The binder covers a mostly helical face of an HMA domain-containing protein from Haloarcula, where a tryptophan, a tyrosine and several aliphatic side chains lie among arginines. The structures and binding effects described here all come from computation, and none has been measured.

Target sequence: MSSEITVEGVTTAEVSELKRAVRGNTGVDIVEANAETVELVGEQEGLRELDRTLWVRELAANQYGQPSLASVDRSVRTQLRKAV

Starting design, a 93-residue minibinder: MSEALAEVVAEVARRSGISREESEEVAERVAREVIVSEEVFEGLLEVARLFSAPEPENDEDVRRLTEYARRMSDEDFEELVRIAARVKEARRQ

Here is the predicted structure of the unmutated complex.
Amino acid sequence: MSSEITVEGVTTAEVSELKRAVRGNTGVDIVEANAETVELVGEQEGLRELDRTLWVRELAANQYGQPSLASVDRSVRTQLRKAV
Amino acid sequence: MSEALAEVVAEVARRSGISREESEEVAERVAREVIVSEEVFEGLLEVARLFSAPEPENDEDVRRLTEYARRMSDEDFEELVRIAARVKEARRQ
């Protein structure tokens, strides 16, 4: 079963970095409707892998000057915790 | 294994910019409060490698930790996340 996650308040830089992260995770699609909102759709395994990818990227973000995706990862992790 | 975990946590905390004595105190507190699997312990070693990476644009350490994290159970991964957060909080003193 696929889940849909909506994250509001994202910047263009954050969307760009999220698109890069999703390309490394083929189980999640971005269905973006607005410039400030990103919608992610994926099955639990894809979202699980995305969560781990985003967490590791966030650990490295300050070293490489990349925008933070912590709020996106928090949303993904929250959705994973809801699943049975 | 608790002593080995305490050493890893202390090294991660030390490389994050706190004193040796503070690192050992943090590691002791964490070790007393945390029961970890070997997978979580090895994940913490990979986190330490990432923090100590000599090149800012070296994606290999990121890839290695990502691959390791993807193989962990959900319980182990959540524990790894929790411990890493505690180490970061200890740095901010």

Initially, the binder's third helix rests on target L59 and A60, its fourth runs along target E49, R52, T53, V56 and Y64, and its fifth covers target W55 and pairs acids with nearby arginines. Substitution positions always refer to the binder, and each round is compared with the incumbent, the best design so far.

Round one substitutes R to T at position 70, F to R at 77 and V to W at 81. The modelled interface deteriorates sharply, leaving no reliable pose. Binder F77 normally lies against target R52 and W55, so an arginine there may meet repulsion, though the other substitutions also disturb contact residues.

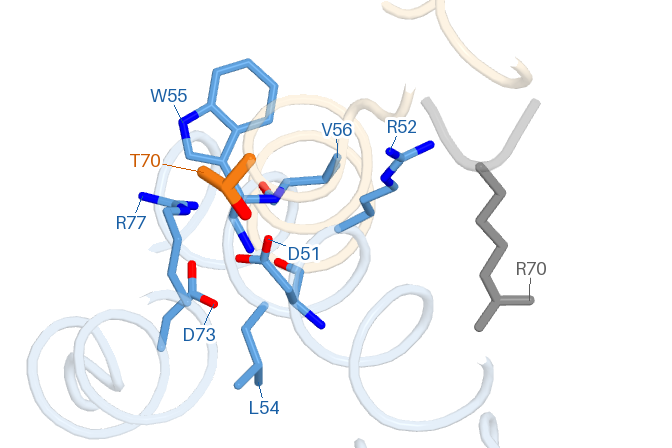
R to T at position 70, overlaid on the earlier pose near target R52 and W55, with the old side chain gray, the new orange and the target blue. Dashes in these pictures mark polar contacts in a single prediction; a bond that most other predictions lack is treated as absent in the text.

Round two brings F to L at position 51, E to K at 57 and E to N at 78, and predicted binding is essentially unchanged. The leucine keeps target L59 and adds Q63, while the asparagine replaces a salt bridge to target R81 with a hydrogen bond. Position 57 makes no lasting contact. The incumbent stays.

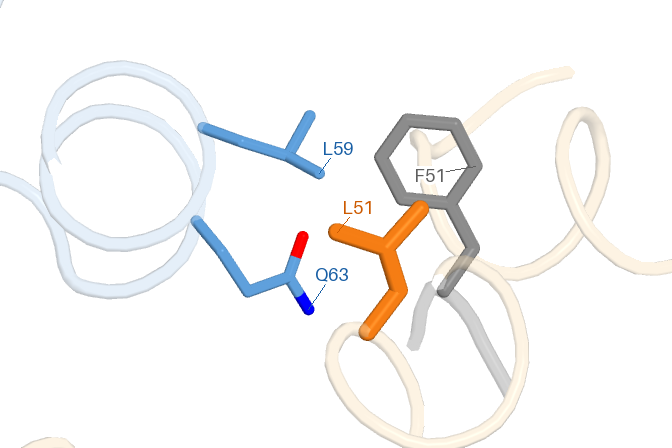
F to L at position 51, with target L59 and Q63.

N to E at position 58, D to V at 74 and L to I at 80 come next, and are predicted to weaken binding severely. No convincing pose emerges. The likeliest culprit is the loss of binder D74, whose carboxylate pairs with target R48 and R52 as valine cannot.

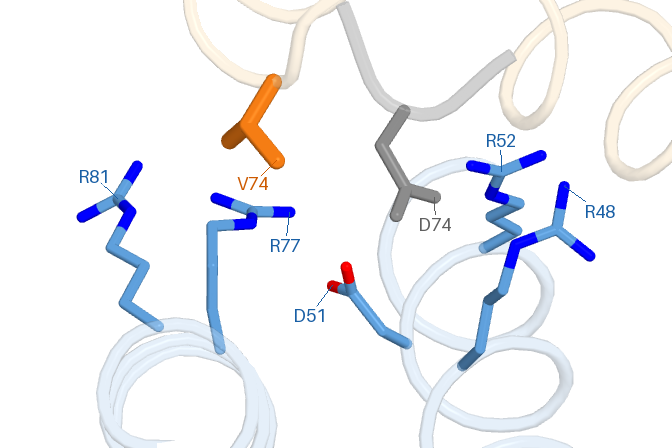
D to V at position 74, overlaid on the earlier pose beside target R48 and R52.

With M to Y at position 72, F to W at 77 and E to D at 78, the modelled interface deteriorates badly, and the binder cannot be placed with confidence. Larger rings may crowd the region around target R52, which binder M72 hydrogen-bonds through the backbone and F77 rests against.

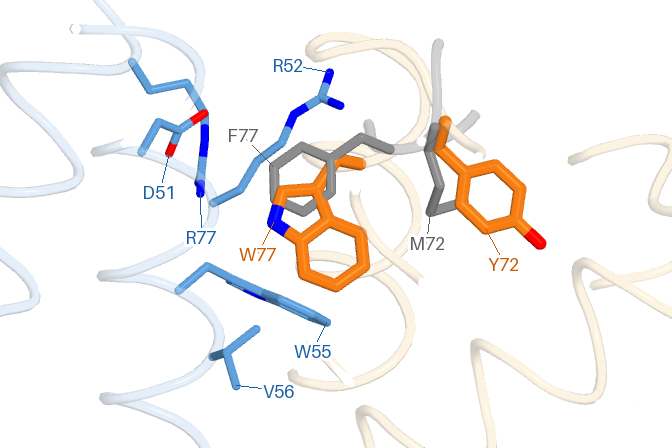
F to W at position 77 and M to Y at 72, overlaid on the earlier pose near target R52 and W55.

Round five tries R to E at position 32, N to T at 58 and F to Y at 77. Predicted binding holds about level. The tyrosine preserves the packing on target R52 and W55 and adds hydrogen bonds to target D51 and R77, while the threonine reaches target Y64. These additions bring no net gain, and the starting design remains the incumbent.

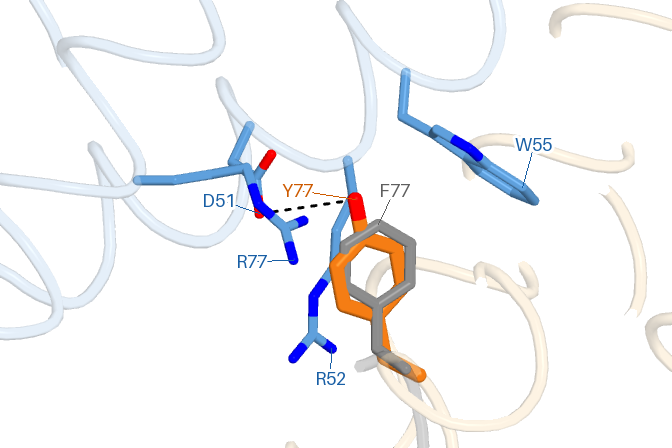
F to Y at position 77, among target D51, R52, W55 and R77.

Combining E to R at position 55, R to Y at 70 and M to Y at 72 is predicted to weaken binding greatly, with no dependable pose. Binder R70 and M72 both help hold target R52. Tyrosine at 72 has now twice accompanied a lost pose, though never alone.

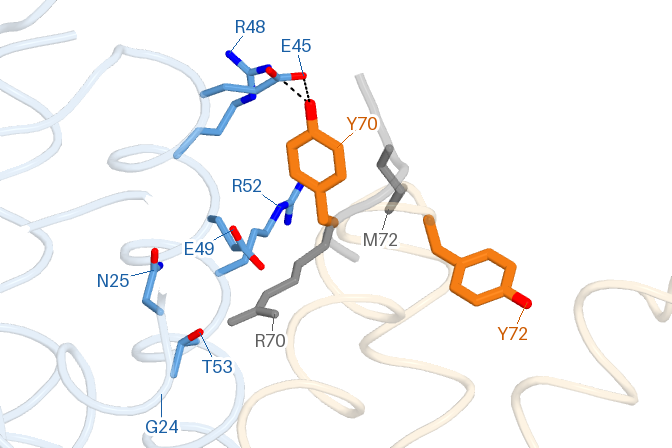
R to Y at position 70 and M to Y at 72, near target R48, E49 and R52.

In round seven, with S to A at position 16, T to V at 66 and R to K at 70, the modelled interface improves. Valine trades threonine's hydroxyl for a methyl and extends the packing from target T53 to V56. The lysine stays against target E49, hydrogen-bonds to target N25 and shifts a backbone bond from target R52 to R48; the alanine only grazes target Q63. All three pass into the new incumbent.

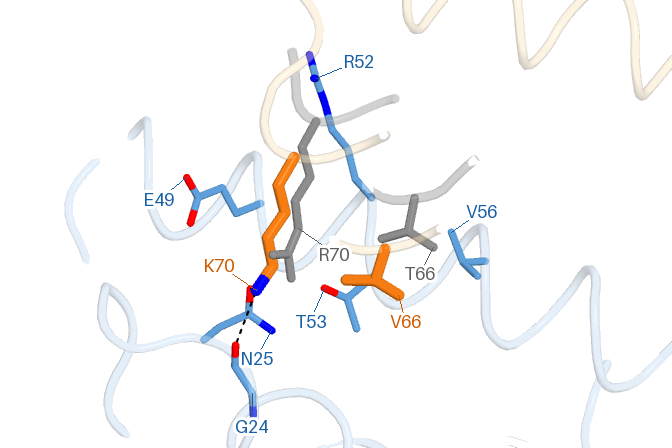
R to K at position 70 and T to V at 66, with target N25, E49, T53 and V56.

L to M at position 80, V to L at 81 and R to F at 91 together weaken predicted binding. Positions 80 and 81 still lie on target W55, and 91 loses only a faint touch on target N62 and Q63, so the contacts explain little.

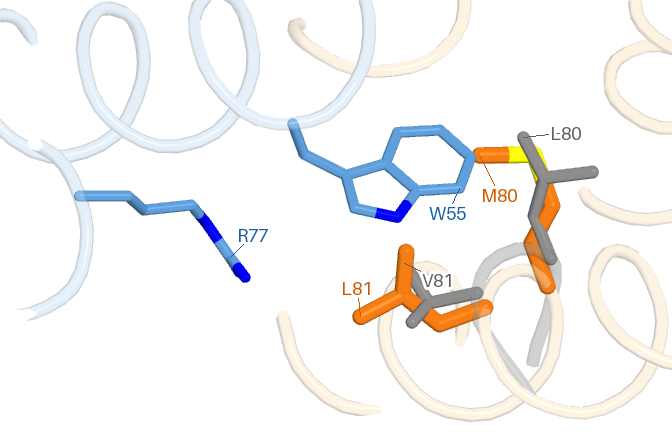
V to L at position 81 and L to M at 80, by target W55 and R77.

Round nine makes V to N at position 66, A to D at 69 and K to I at 88. The modelled interface deteriorates drastically, and no trustworthy pose remains. Removing the lysine's charge near target R74 might be expected to help, but polar groups now replace small hydrophobic ones against target R52, T53 and V56, where they may be costly to bury.

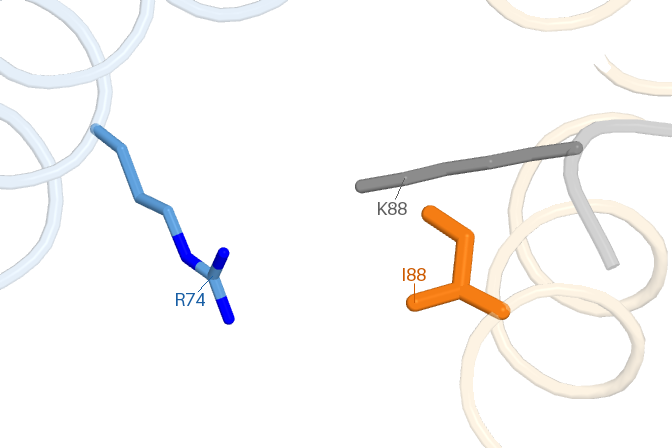
K to I at position 88, overlaid on the earlier pose near target R74.

S to G at position 52, N to A at 58 and V to E at 81 are predicted to strengthen binding greatly. The glutamate keeps the packing on target W55, presumably through its methylenes, while its carboxylate forms salt bridges with target R77 and R81. Target Y64 gains packing from the alanine and a backbone hydrogen bond from binder A53, so the credit may be shared. This variant becomes the incumbent.

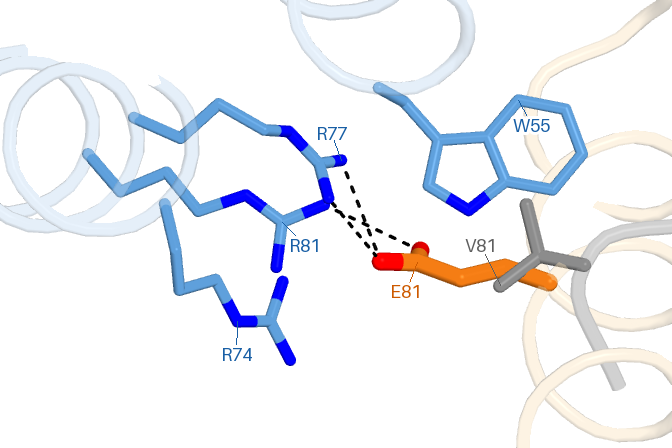
V to E at position 81, with target W55, R77 and R81.

After M to S at position 1, E to L at 46 and R to V at 49, the modelled interface improves. None makes steady contact with the target, and binder A69 even loses its packing on target R52, so the contacts offer no explanation. All three are carried forward.

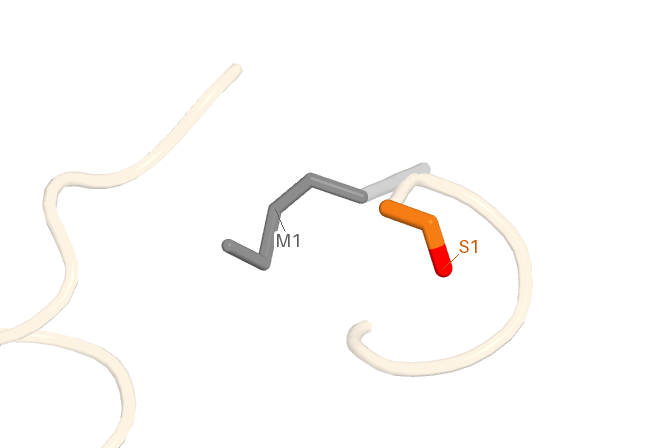
M to S at position 1, with no target residue near enough to draw.

Round twelve introduces A to H at position 16, V to I at 47 and F to Q at 77, and predicted binding weakens sharply. Glutamine still meets target R52 and W55, but probably covers them less well than a ring. Binder R15 also loses its backbone bond to target Q63, and binder K88 its salt bridge to target E58.

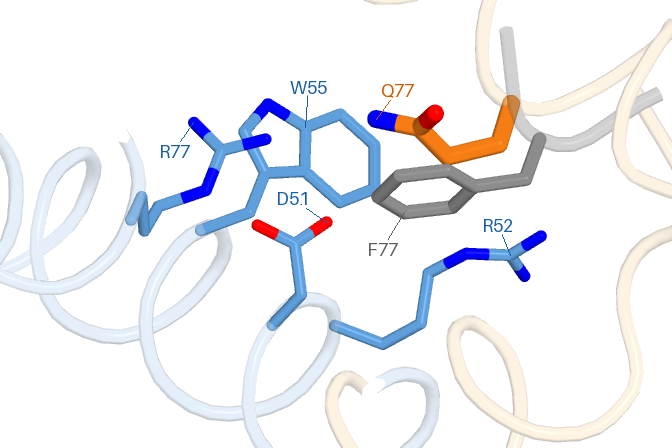
F to Q at position 77, with target R52 and W55.

A to L at position 16, F to Y at 51 and L to I at 65 make the modelled interface deteriorate greatly. Each keeps its partners among target V56, L59 and Q63. Binder K88 again parts from target E58, but the contacts otherwise say little about so large a drop.

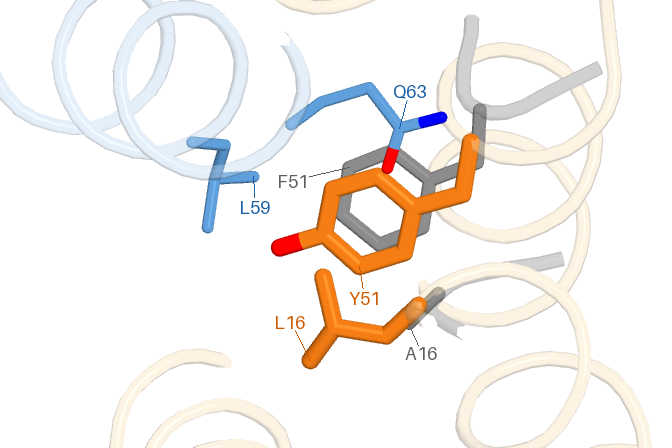
F to Y at position 51 and A to L at 16, beside target L59 and Q63.

Next are A to D at position 53, S to D at 73 and F to M at 77, which leave predicted binding far weaker. The substituted residues retain their contacts, although binder E55 comes off target Y64. As with glutamine, the flexible methionine may be a poor replacement for a flat ring against target R52 and W55.

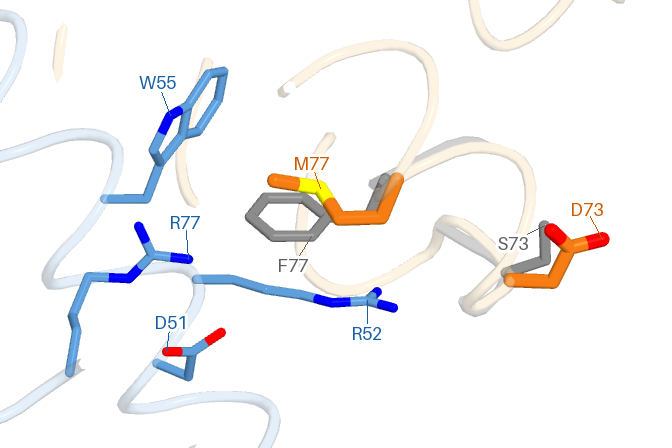
F to M at position 77 and S to D at 73, near target R52 and W55.

Round fifteen pairs A to S at position 53 with E to I at 81 and R to I at 91. The modelled interface deteriorates steeply. Isoleucine at 81 still covers target W55 but cannot pair with target R77 and R81. Binder E78 picks up target R81, apparently without compensating, and the bridge from binder K88 to target E58 disappears.

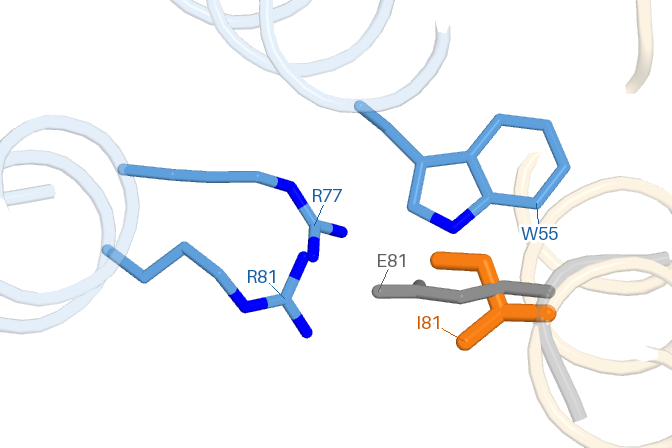
E to I at position 81, with target W55, R77 and R81.

Predicted binding weakens greatly with F to I at position 51, L to F at 65 and L to M at 80. The new phenylalanine reaches target W55 as well as V56, but position 51 stops packing on target L59 and Q63. Backbone bonds from binder R15 to target Q63 and binder L50 to target Y64 vanish, suggesting that this end of the interface shifts.

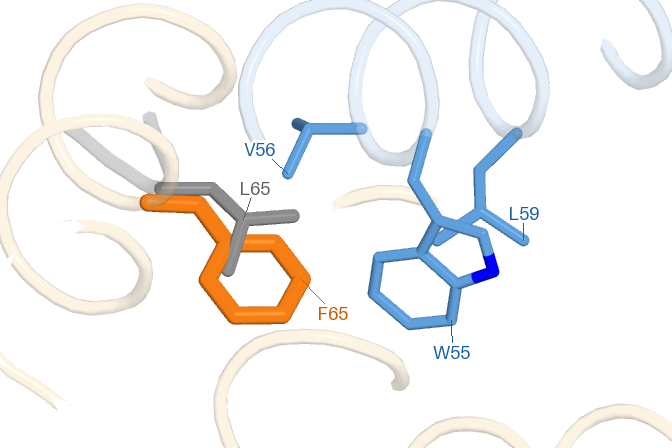
L to F at position 65, with target W55, V56 and L59.

Round seventeen takes F to L at position 51, A to G at 69 and R to V at 91, and the modelled interface deteriorates. Contacts at 51 and 69 survive. Since leucine at 51 was tolerated earlier, glycine loosening the helix beside target R52 is a plausible cause, though position 91 may contribute.

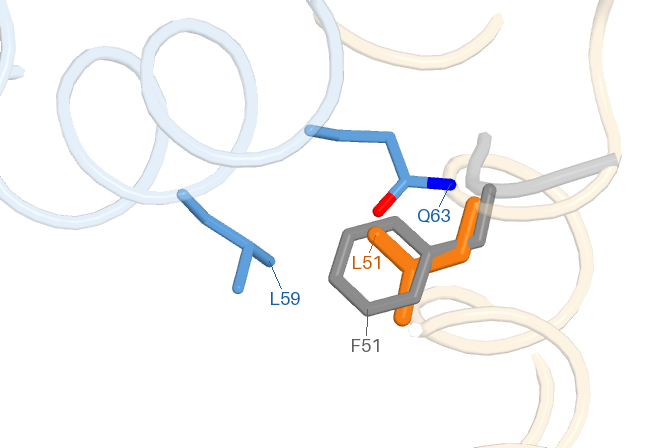
F to L at position 51, against target L59 and Q63.

E to R at position 55, V to S at 66 and E to D at 81 are predicted to weaken binding. The arginine adds hydrogen bonds to target Y64 and Q66, but serine scarcely reaches target T53 and V56. Aspartate hydrogen-bonds to target W55 and loses the bridges to target R77 and R81, probably because it is too short.

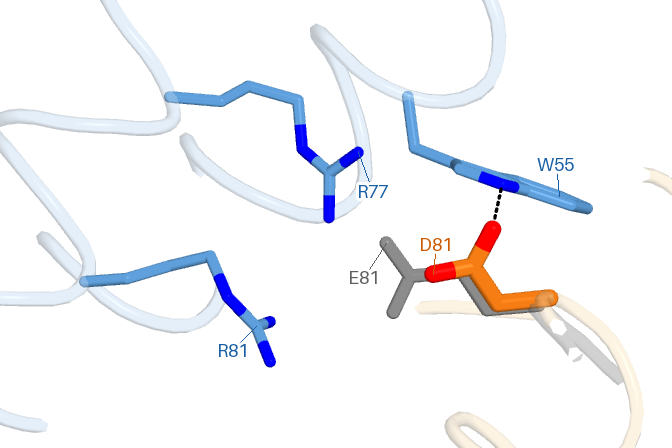
E to D at position 81, with target W55, R77 and R81.

The best design is the incumbent from round eleven, combining the substitutions of rounds seven, ten and eleven. Its modelled interface is confident and greatly improved over the start.

Final design: SSEALAEVVAEVARRAGISREESEEVAERVAREVIVSEEVFEGLLLVAVLFGAPEPEADEDVRRLVEYAKRMSDEDFEELERIAARVKEARRQ

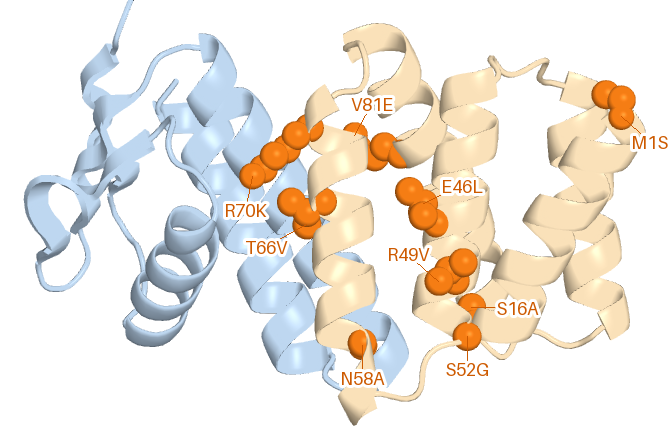
The whole final complex, with the target pale blue, the binder pale orange and side chains that differ from the start as orange spheres.

Although no substitution was tested alone, the predictions favor a hydrophobic centre bordered by well-placed acids. On the binder, that means phenylalanine or tyrosine at 77 against target R52 and W55, leucine at 80 on target W55, and L65 and V66 over target V56. The target's arginines suit aspartate at binder position 74 and the longer glutamate at 81. At the edges, the favored arrangement has binder K70 by target N25 and E49, F51 on target L59 and Q63, A58 on target Y64, and K88 paired with target E58.

The predictions argue against nonaromatic residues or tryptophan at 77, tyrosine at 72, serine or asparagine at 66, replacing the alanine at 69, and removing the acids at 74 or 81.